# A minibinder against a NifU N-terminal domain protein

The surface covered by the binder ran across a pair of strands and the loop joining them, then on to the end of a neighbouring helix. It offered valine and methionine side chains bordered by polar groups and lysines. The target was a NIF system FeS cluster assembly NifU N-terminal domain-containing protein from Pseudomonadota, and the binder was a 94-residue minibinder.

Target sequence: MDIKQLYKKTILEHNRNPLNYGASDNYTHKAEGINAICGDQVFIYITIVNKVIMQMSFDGESCAISTASSSIMTQFLTGKTIKQAQSLFNDFCLMMDKNSNIDSVESLGEVNALAGVKNFPARIKSATLCWHTMNAALLGEKTATTE

Starting binder: DEDDEDEDEDEDEEDDPARAALAELARLFQSGQNSATDEKAETLIEAIASAPSNKEVGEEVLNFVMNQFKRRGISESARKALRSVWKNVRRKKQ

Co-folded model of the target and the binder:
């Protein structure tokens, strides 16, 4: 299965049955992400205990790509420490940079399926919005953009 | 050459047995929606309660775990494990 076919399958699976969807009422960190170009809005809720991400969820009104990326991200980052999540965020940004030749990073595991969005450059910000929002939440910031 | 922030790497925190047990518990809560998941949670809670903790982690752990079990109910083994965590939190406050 090539990267484009894996990307499409992954988007369908996670958009049909998104993981960790819904606002949390016991979060310790929260941020709102807005993609001004397409109007996507995502909220990321994080519960951190002893520097471990014990729970991460998302909510908002966004496209299928943003929803699938949020589903994958929240599932993947649960159980990571704050430092691990920040390192993985940097790895993800490196992979998703359209000017990089990096389509896979070992640390990213199943997240690597999102690299297929680079075949649709106008959609890269849809896939990255939730990751920038997650990073903002970890830093104590209230909002993030994909700019 | 030691005036930099080398100690801020905090690799000890990632190797902390209590933190490792919390990471496993997080993944268990994320995927677990049945009674078998609750039995594994009891084992991890006991590991957390038994590990040395010198921080104020007990209150955070107690609040999170209590909320999770409030939604799922509490087995006798989980109740006993939570009681041990609770004693550690109260002891540190006094």
């Amino acid at each position: 299965m090539d990267i484009k076919q894996l990307y499409k399958k992954t988007i369908l699976e996670h958009n049909r049955n998104p993981l960790n969807y819904g606002a949390s009422d016991n979060y310790t960190h929260k941020a709102e992400g807005i993609n001004a170009i397409c109007g996507d809005q995502v909220f990321i809720y994080i519960t951190i205990v002893n520097k471990v991400i014990m729970q991460m969820s998302f909510d908002g009104e966004s496209c299928a790509i943003s929803t699938a990326s949020s589903s994958i991200m929240t599932q993947f980052l649960t159980g990571k420490t704050i430092k691990q999540a920040q390192s993985l965020f940097n790895d993800f940004c490196l992979m998703m940079d359209k000017n990089s030749n990096i389509d896979s990073v070992e640390s990213l595991g199943e997240v690597n399926a999102l690299a297929g969005v680079k075949n649709f450059p106008a959609r890269i910000k849809s896939a990255t919005l939730c990751w920038h929002t997650m990073n903002a939440a970890l830093l104590g910031e209230k909002t993030a953009t994909t700019e | 050459d030691e005036d930099d922030e080398d100690e801020d790497e905090d690799e000890d925190e990632e190797d902390d047995p209590a933190r490792a047990a919390l990471a496993e518990l997080a993944r268990l809560f994320q995927s677990g929606q049945n009674s078998a998941t609750d039995e594994k949670a009891e084992t991890l809670i006991e590991a957390i309660a038994s590990a040395p903790s010198n921080k104020e982690v007990g209150e955070e752990v107690l609040n999170f775990v209590m909320n999770q079990f409030k939604r799922r109910g509490i087995s006798e083994s989980a109740r006993k494990a939570l009681r041990s965590v609770w004693k550690n939190v109260r002891r540190k406050k006094q």

All structures and binding outcomes here were computed, and none was measured in an experiment.

In the starting model, the binder's second and fourth helices lay over the target's Val49 and Met54. The second helix also reached the target's Asn50 and Gln75, while an acidic stretch near the binder's N-terminus met the target's Lys51 and Lys83. This design was the first running best, and every edit was made on the binder.

## 1. Lysine in place of Arg19 and Ala23

With lysine in place of both Arg19 and Ala23, the variant was predicted to be a far weaker binder than the running best. Both positions lay on the second helix. Arg19 had hydrogen-bonded to the backbone and side chain of the target's Asn50 and rested on its Val52, while Ala23 sat against its Gly79. The variant could not be placed reliably. Lysine has fewer hydrogen-bond donors than arginine and needs much more room than alanine, so either edit could have been responsible.

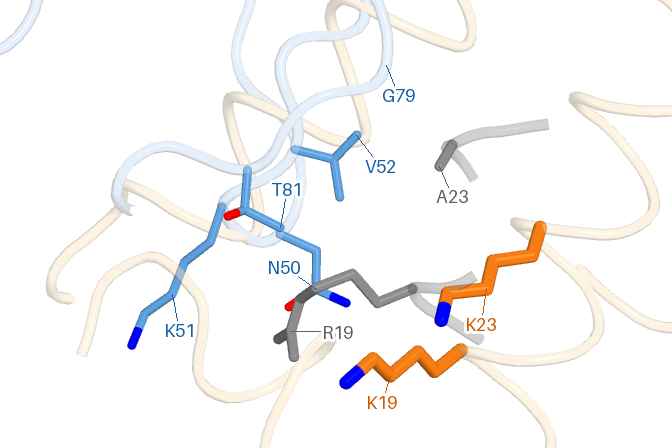
Lysine in place of Arg19 and Ala23, laid onto the earlier pose near the target's Asn50, Val52 and Gly79, with old side chains gray, new ones orange and target residues blue. These views use one predicted model apiece and draw its polar contacts as dashes; the text counts only contacts that most of the models share.

## 2. Aspartate in place of Glu13, glutamine in place of Arg27

The prediction for aspartate in place of Glu13, with glutamine in place of Arg27, came out about level with the running best. The loop residue Glu13 had formed a salt bridge with the target's Lys51, but the shorter aspartate held no lasting contact. On the second helix, Arg27 and its replacement both merely grazed the target's Thr78. The binder's Ala23 also lost its packing on the target's Gly79. Neither lost contact seemed essential.

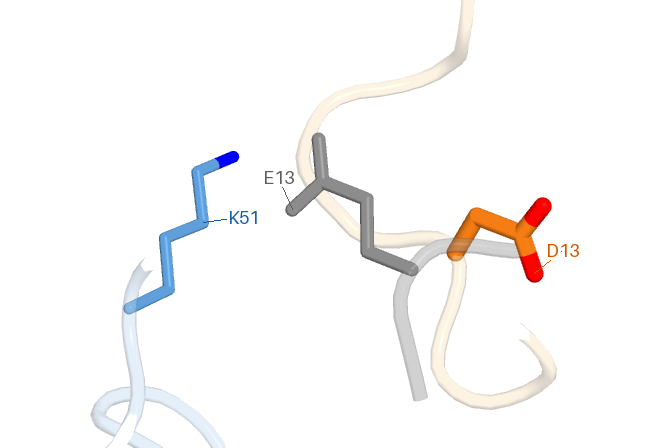
Aspartate in place of Glu13, shown with the target's Lys51.

## 3. Lysine in place of Gln30

The variant with lysine in place of Gln30 was expected to bind much less tightly than the running best. From the second helix, Gln30 had hydrogen-bonded to the target's Thr78 and to both backbone and side chain of its Gln75, packing against the two residues as well. No dependable pose emerged with lysine. An amide both donates and accepts hydrogen bonds, and a longer, charged side chain that only donates probably could not stand in for it.

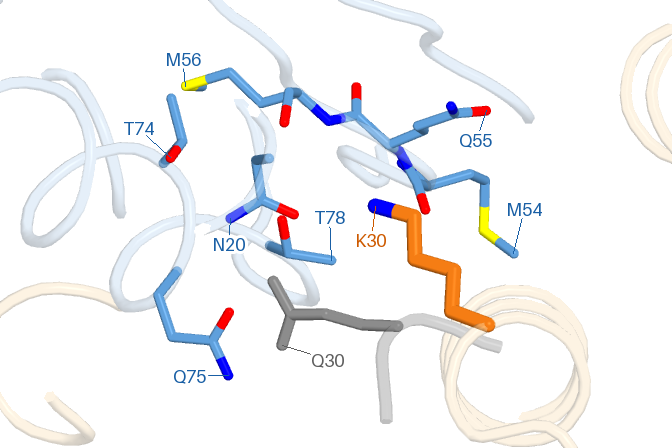
Lysine in place of Gln30, laid onto the earlier pose near the target's Thr74, Gln75 and Thr78.

## 4. Tyrosine in place of Ala26

Carrying tyrosine in place of Ala26, the binder fared far worse in the prediction than the running best. The alanine methyl had pointed from the second helix onto the target's Met54. The variant had no trustworthy pose, plausibly because an aromatic ring could not fit where the helix lay so close to the target.

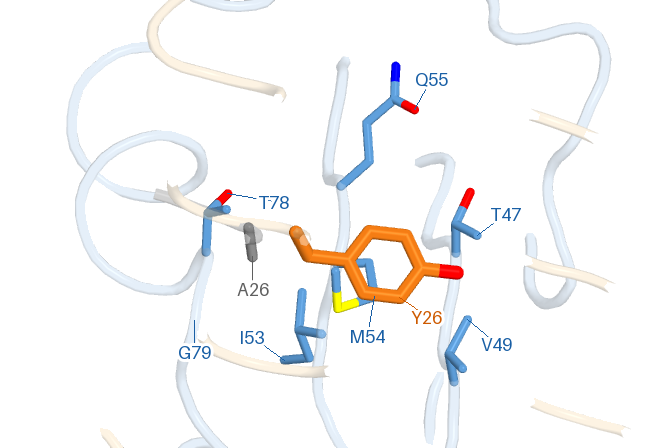
Tyrosine in place of Ala26, laid onto the earlier pose near the target's Ile53, Met54 and Thr78.

## 5. Glutamate in place of Asp10, asparagine in place of Gln30

Glutamate in place of Asp10, together with asparagine in place of Gln30, gave a binder predicted to be neither stronger nor weaker than the running best. In the acidic loop, the salt bridge from Asp10 to the target's Lys83 disappeared. Asn30 gave up the hydrogen bonds to the target's Thr78 and Gln75 backbone, but still bonded to the Gln75 side chain and packed on Thr78. A shorter amide apparently preserved enough of the interaction.

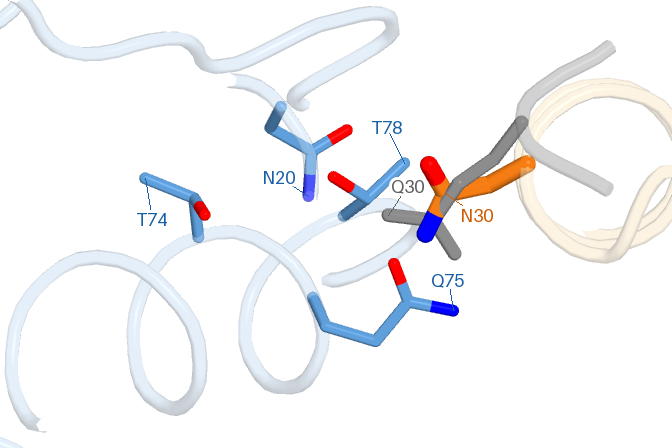
Asparagine in place of Gln30, shown with the target's Thr74, Gln75 and Thr78.

## 6. Isoleucine in place of Leu22

Modelling placed the variant with isoleucine in place of Leu22 below the running best. Leu22, on the second helix, had nestled among the target's Val49, Asn50, Val52 and Met54, and the isoleucine variant's position was uncertain. The two side chains are equally large and similarly hydrophobic, so shape was the likely difference: isoleucine branches next to the backbone and also suits a helix less well.

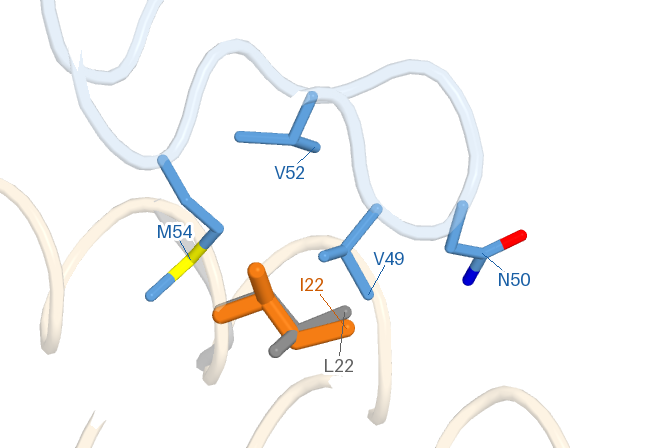
Isoleucine in place of Leu22, shown with the target's Val49, Asn50, Val52 and Met54.

## 7. Proline in place of Gln30

With proline in place of Gln30, predicted binding was far less tight than for the running best. No convincing complex was found. Proline has no side-chain group to hydrogen-bond with the target's Gln75 or Thr78, and its ring may also have distorted the second helix.

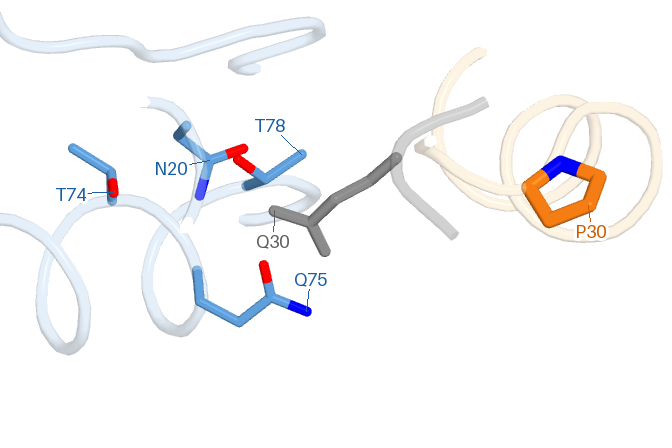
Proline in place of Gln30, laid onto the earlier pose near the target's Gln75 and Thr78.

## 8. Leucine in place of Gln30

Carrying leucine in place of Gln30, the binder was computed to bind much worse than the running best, and its placement was unreliable. Leucine is comfortable in a helix and close to glutamine in size, but cannot make its side-chain hydrogen bonds. This suggested that the target's Gln75 and Thr78 needed a polar partner and that bulk alone would not do.

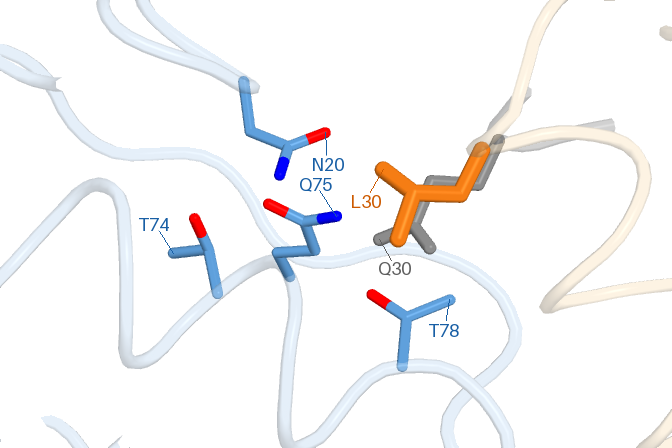
Leucine in place of Gln30, shown with the target's Gln75 and Thr78.

## 9. Tyrosine in place of Phe64

Tyrosine in place of Phe64 made the stronger predicted binder, and this variant became the running best. From the fourth helix, both rings packed on the target's Thr47, Val49 and Met54. The added hydroxyl may have suited the polar rim of this patch, but no new hydrogen bond appeared, and the contacts did not explain the gain.

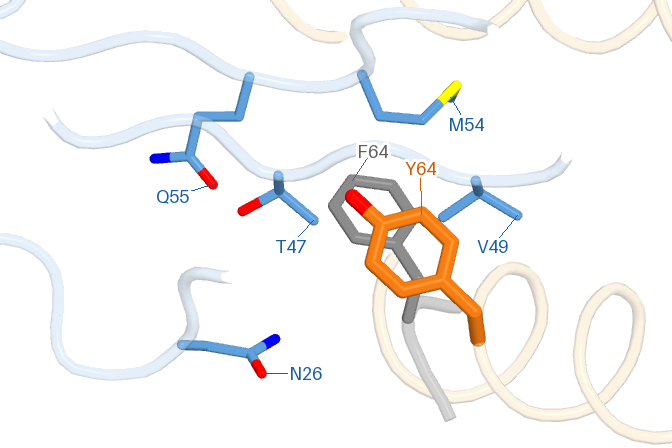
Tyrosine in place of Phe64, shown with the target's Thr47, Val49 and Met54.

## 10. Valine in place of Ala26

The calculation put valine in place of Ala26 far below the running best. The alanine's packing on the target's Met54 gave way to a complex that could not be modelled with confidence. Valine adds only two methyl groups, yet it shared tyrosine's fate, suggesting very little spare room here. Its weaker preference for helices may have contributed.

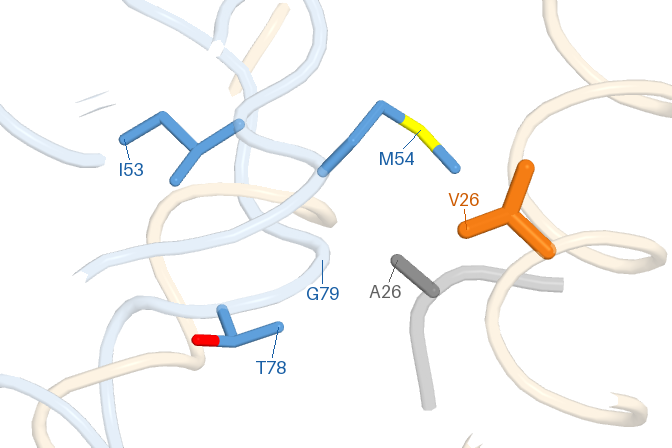
Valine in place of Ala26, laid onto the earlier pose near the target's Ile53, Met54, Thr78 and Gly79.

## 11. Phenylalanine in place of Val61, glutamine in place of Asn67

The variant with phenylalanine in place of Val61 and glutamine in place of Asn67 was predicted to bind more tightly than the running best, and both fourth-helix edits were carried forward. Val61 had touched the target's Val49 and Asn50, whereas Phe61 packed on Val49 alone. Asn67 had made no stable contact, and Gln67 only brushed the target's Ser24, Asn26 and Gln55.

Elsewhere, the binder's Leu25, Val57 and Glu60 gained packing on the target's Met54, Val49 and Thr28 respectively, while its Tyr64 left Val49. The gain may have come from this resettling, but neither edit could be credited separately.

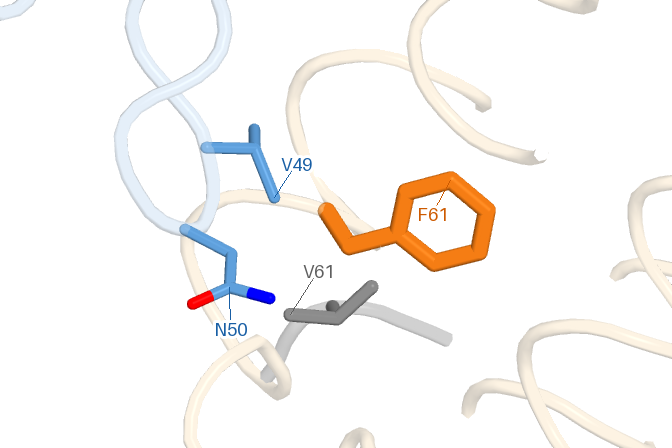
Phenylalanine in place of Val61, shown with the target's Val49 and Asn50.

## 12. Threonine in place of Arg19

Carrying threonine in place of Arg19, the binder was expected to bind worse than the running best. Arginine had hydrogen-bonded to the backbone of the target's Asn50 and lain along its Asn50, Lys51 and Val52. Threonine only skimmed Asn50, Val52 and Thr81, and the binder's Val57 lost contact with the target's Val49 and Asn50. Arginine's reach seemed to outweigh any repulsion from the target's nearby Lys51.

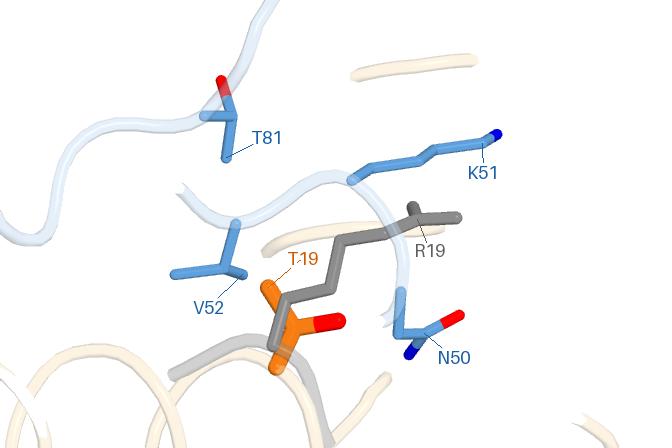
Threonine in place of Arg19, shown with the target's Asn50, Lys51, Val52 and Thr81.

## 13. Leucine in place of Ala18

With leucine in place of Ala18, the variant was the stronger binder in the model and took over as the running best. On the second helix, old and new side chains alike made only glancing contact with the target's Asn50, and the binder's Val57 lost its packing on that residue. The contacts offered no explanation, though leucine may have improved packing within the binder.

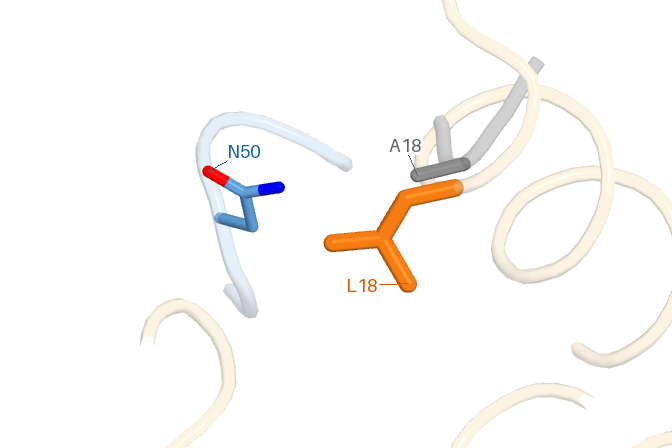
Leucine in place of Ala18, shown with the target's Asn50.

## 14. Tryptophan in place of Tyr64

Tryptophan in place of Tyr64 fell below the running best in predicted binding. Tyrosine had packed on the target's Thr47 and Met54, and tryptophan kept only Met54. The binder's Leu25, Val57 and Glu60 lost the packing they had gained in trial 11, although its Arg19 and Val57 picked up the target's Asn50, and its Glu60 the target's Val49. The larger ring system probably shifted the helices into a poorer fit.

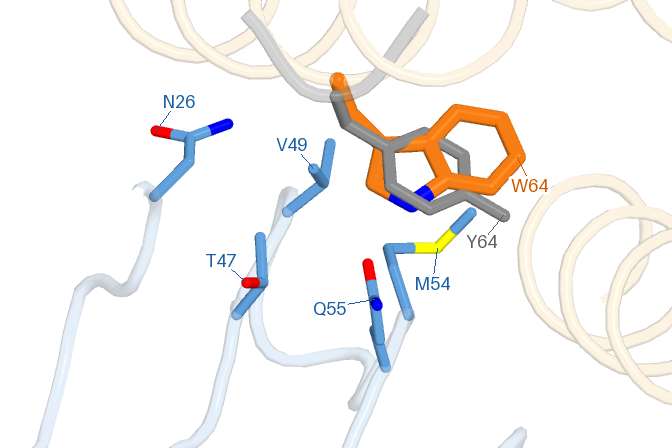
Tryptophan in place of Tyr64, shown with the target's Thr47, Val49 and Met54.

## 15. Methionine in place of Leu22, glutamate in place of Gln30

Methionine in place of Leu22, combined with glutamate in place of Gln30, was predicted to bind far less tightly than the running best. Leu22 had packed on the target's Val49, Val52 and Met54, and Gln30 had hydrogen-bonded to its Thr78 and Gln75 backbone. The variant yielded no credible pose. Methionine is more flexible than leucine, and charged glutamate cannot donate a hydrogen bond to a backbone carbonyl, so either edit or both could have mattered.

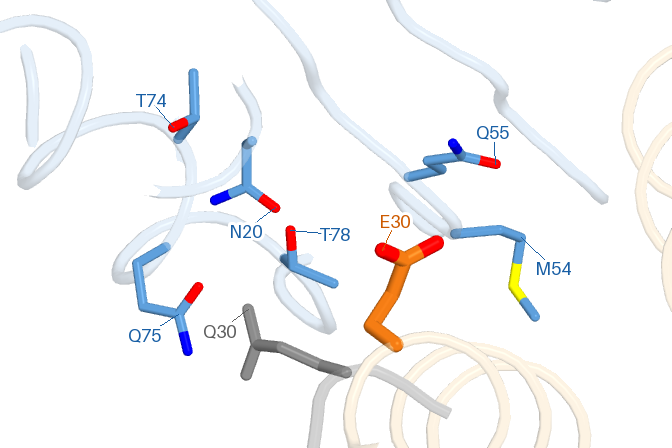
Glutamate in place of Gln30, laid onto the earlier pose near the target's Gln75 and Thr78.

## 16. Serine in place of Asp6, asparagine in place of Asp15

Carrying serine in place of Asp6 and asparagine in place of Asp15, the binder did worse in the prediction than the running best. Neither position, one in the first helix and one in a loop, held a persistent contact with the target before or after. Losing negative charge might have weakened a general attraction to the target's lysines, but no direct contact accounted for the result.

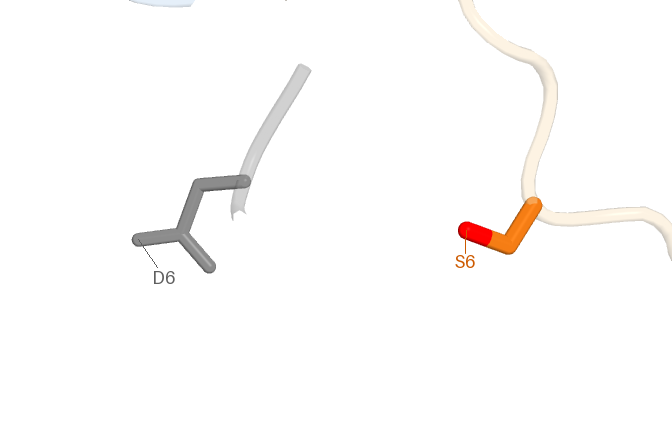
Serine in place of Asp6, with the old binder laid onto the new pose and no target residue close enough to be drawn.

## 17. Glutamate in place of Val57

The variant with glutamate in place of Val57 was modelled as a much weaker binder than the running best. Val57, in a loop ahead of the fourth helix, had packed on the target's Val49, and the variant could not be positioned with any certainty. A carboxylate against that nonpolar side chain would probably shed water without finding a partner.

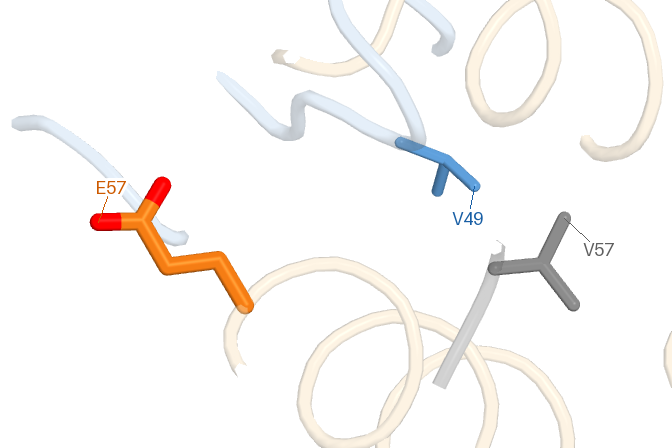
Glutamate in place of Val57, laid onto the earlier pose near the target's Val49.

## The overall best design

The best design came from trial 13. It carried leucine in place of Ala18, phenylalanine in place of Val61, tyrosine in place of Phe64 and glutamine in place of Asn67. It was predicted to bind far better than the starting design, with a confidently modelled interface.

Final binder: DEDDEDEDEDEDEEDDPLRAALAELARLFQSGQNSATDEKAETLIEAIASAPSNKEVGEEFLNYVMQQFKRRGISESARKALRSVWKNVRRKKQ

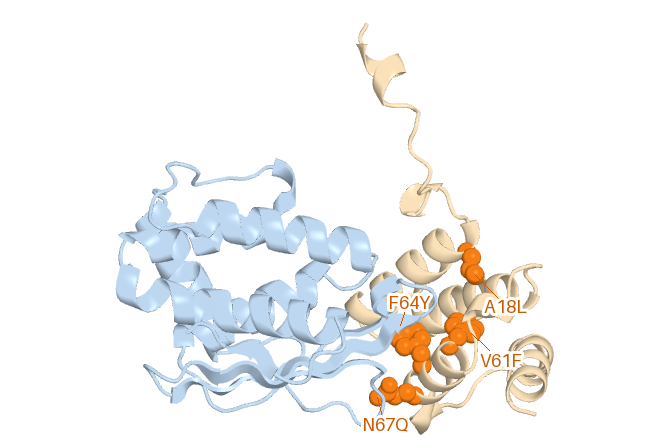
The whole final complex, with the target pale blue, the binder pale orange and side chains that differ from the start as orange spheres.

## What this target wants from a binder

The predictions favored close nonpolar cover of the target's Val49, Val52 and Met54. On the binder, that meant leucine at position 22, a side chain as small as alanine at 26, valine at 57 and tyrosine at 64, which did better than phenylalanine or tryptophan. Phe61 and Gln67 were favored as a pair, and Leu18 helped for reasons that remained unclear.

Two polar anchors flanked this core. The predictions favored arginine at binder position 19, reaching the backbone of the target's Asn50, and a neutral amide at 30, facing the target's Gln75 and Thr78. Glutamine served there, and asparagine was tolerated alongside another edit.

The models argued against added bulk at binder position 26, isoleucine at 22, threonine at 19, glutamate at 57, and lysine, leucine or proline at 30. Individual salt bridges from the binder's acidic stretch appeared dispensable, although removing two of its negative charges together lowered predicted binding.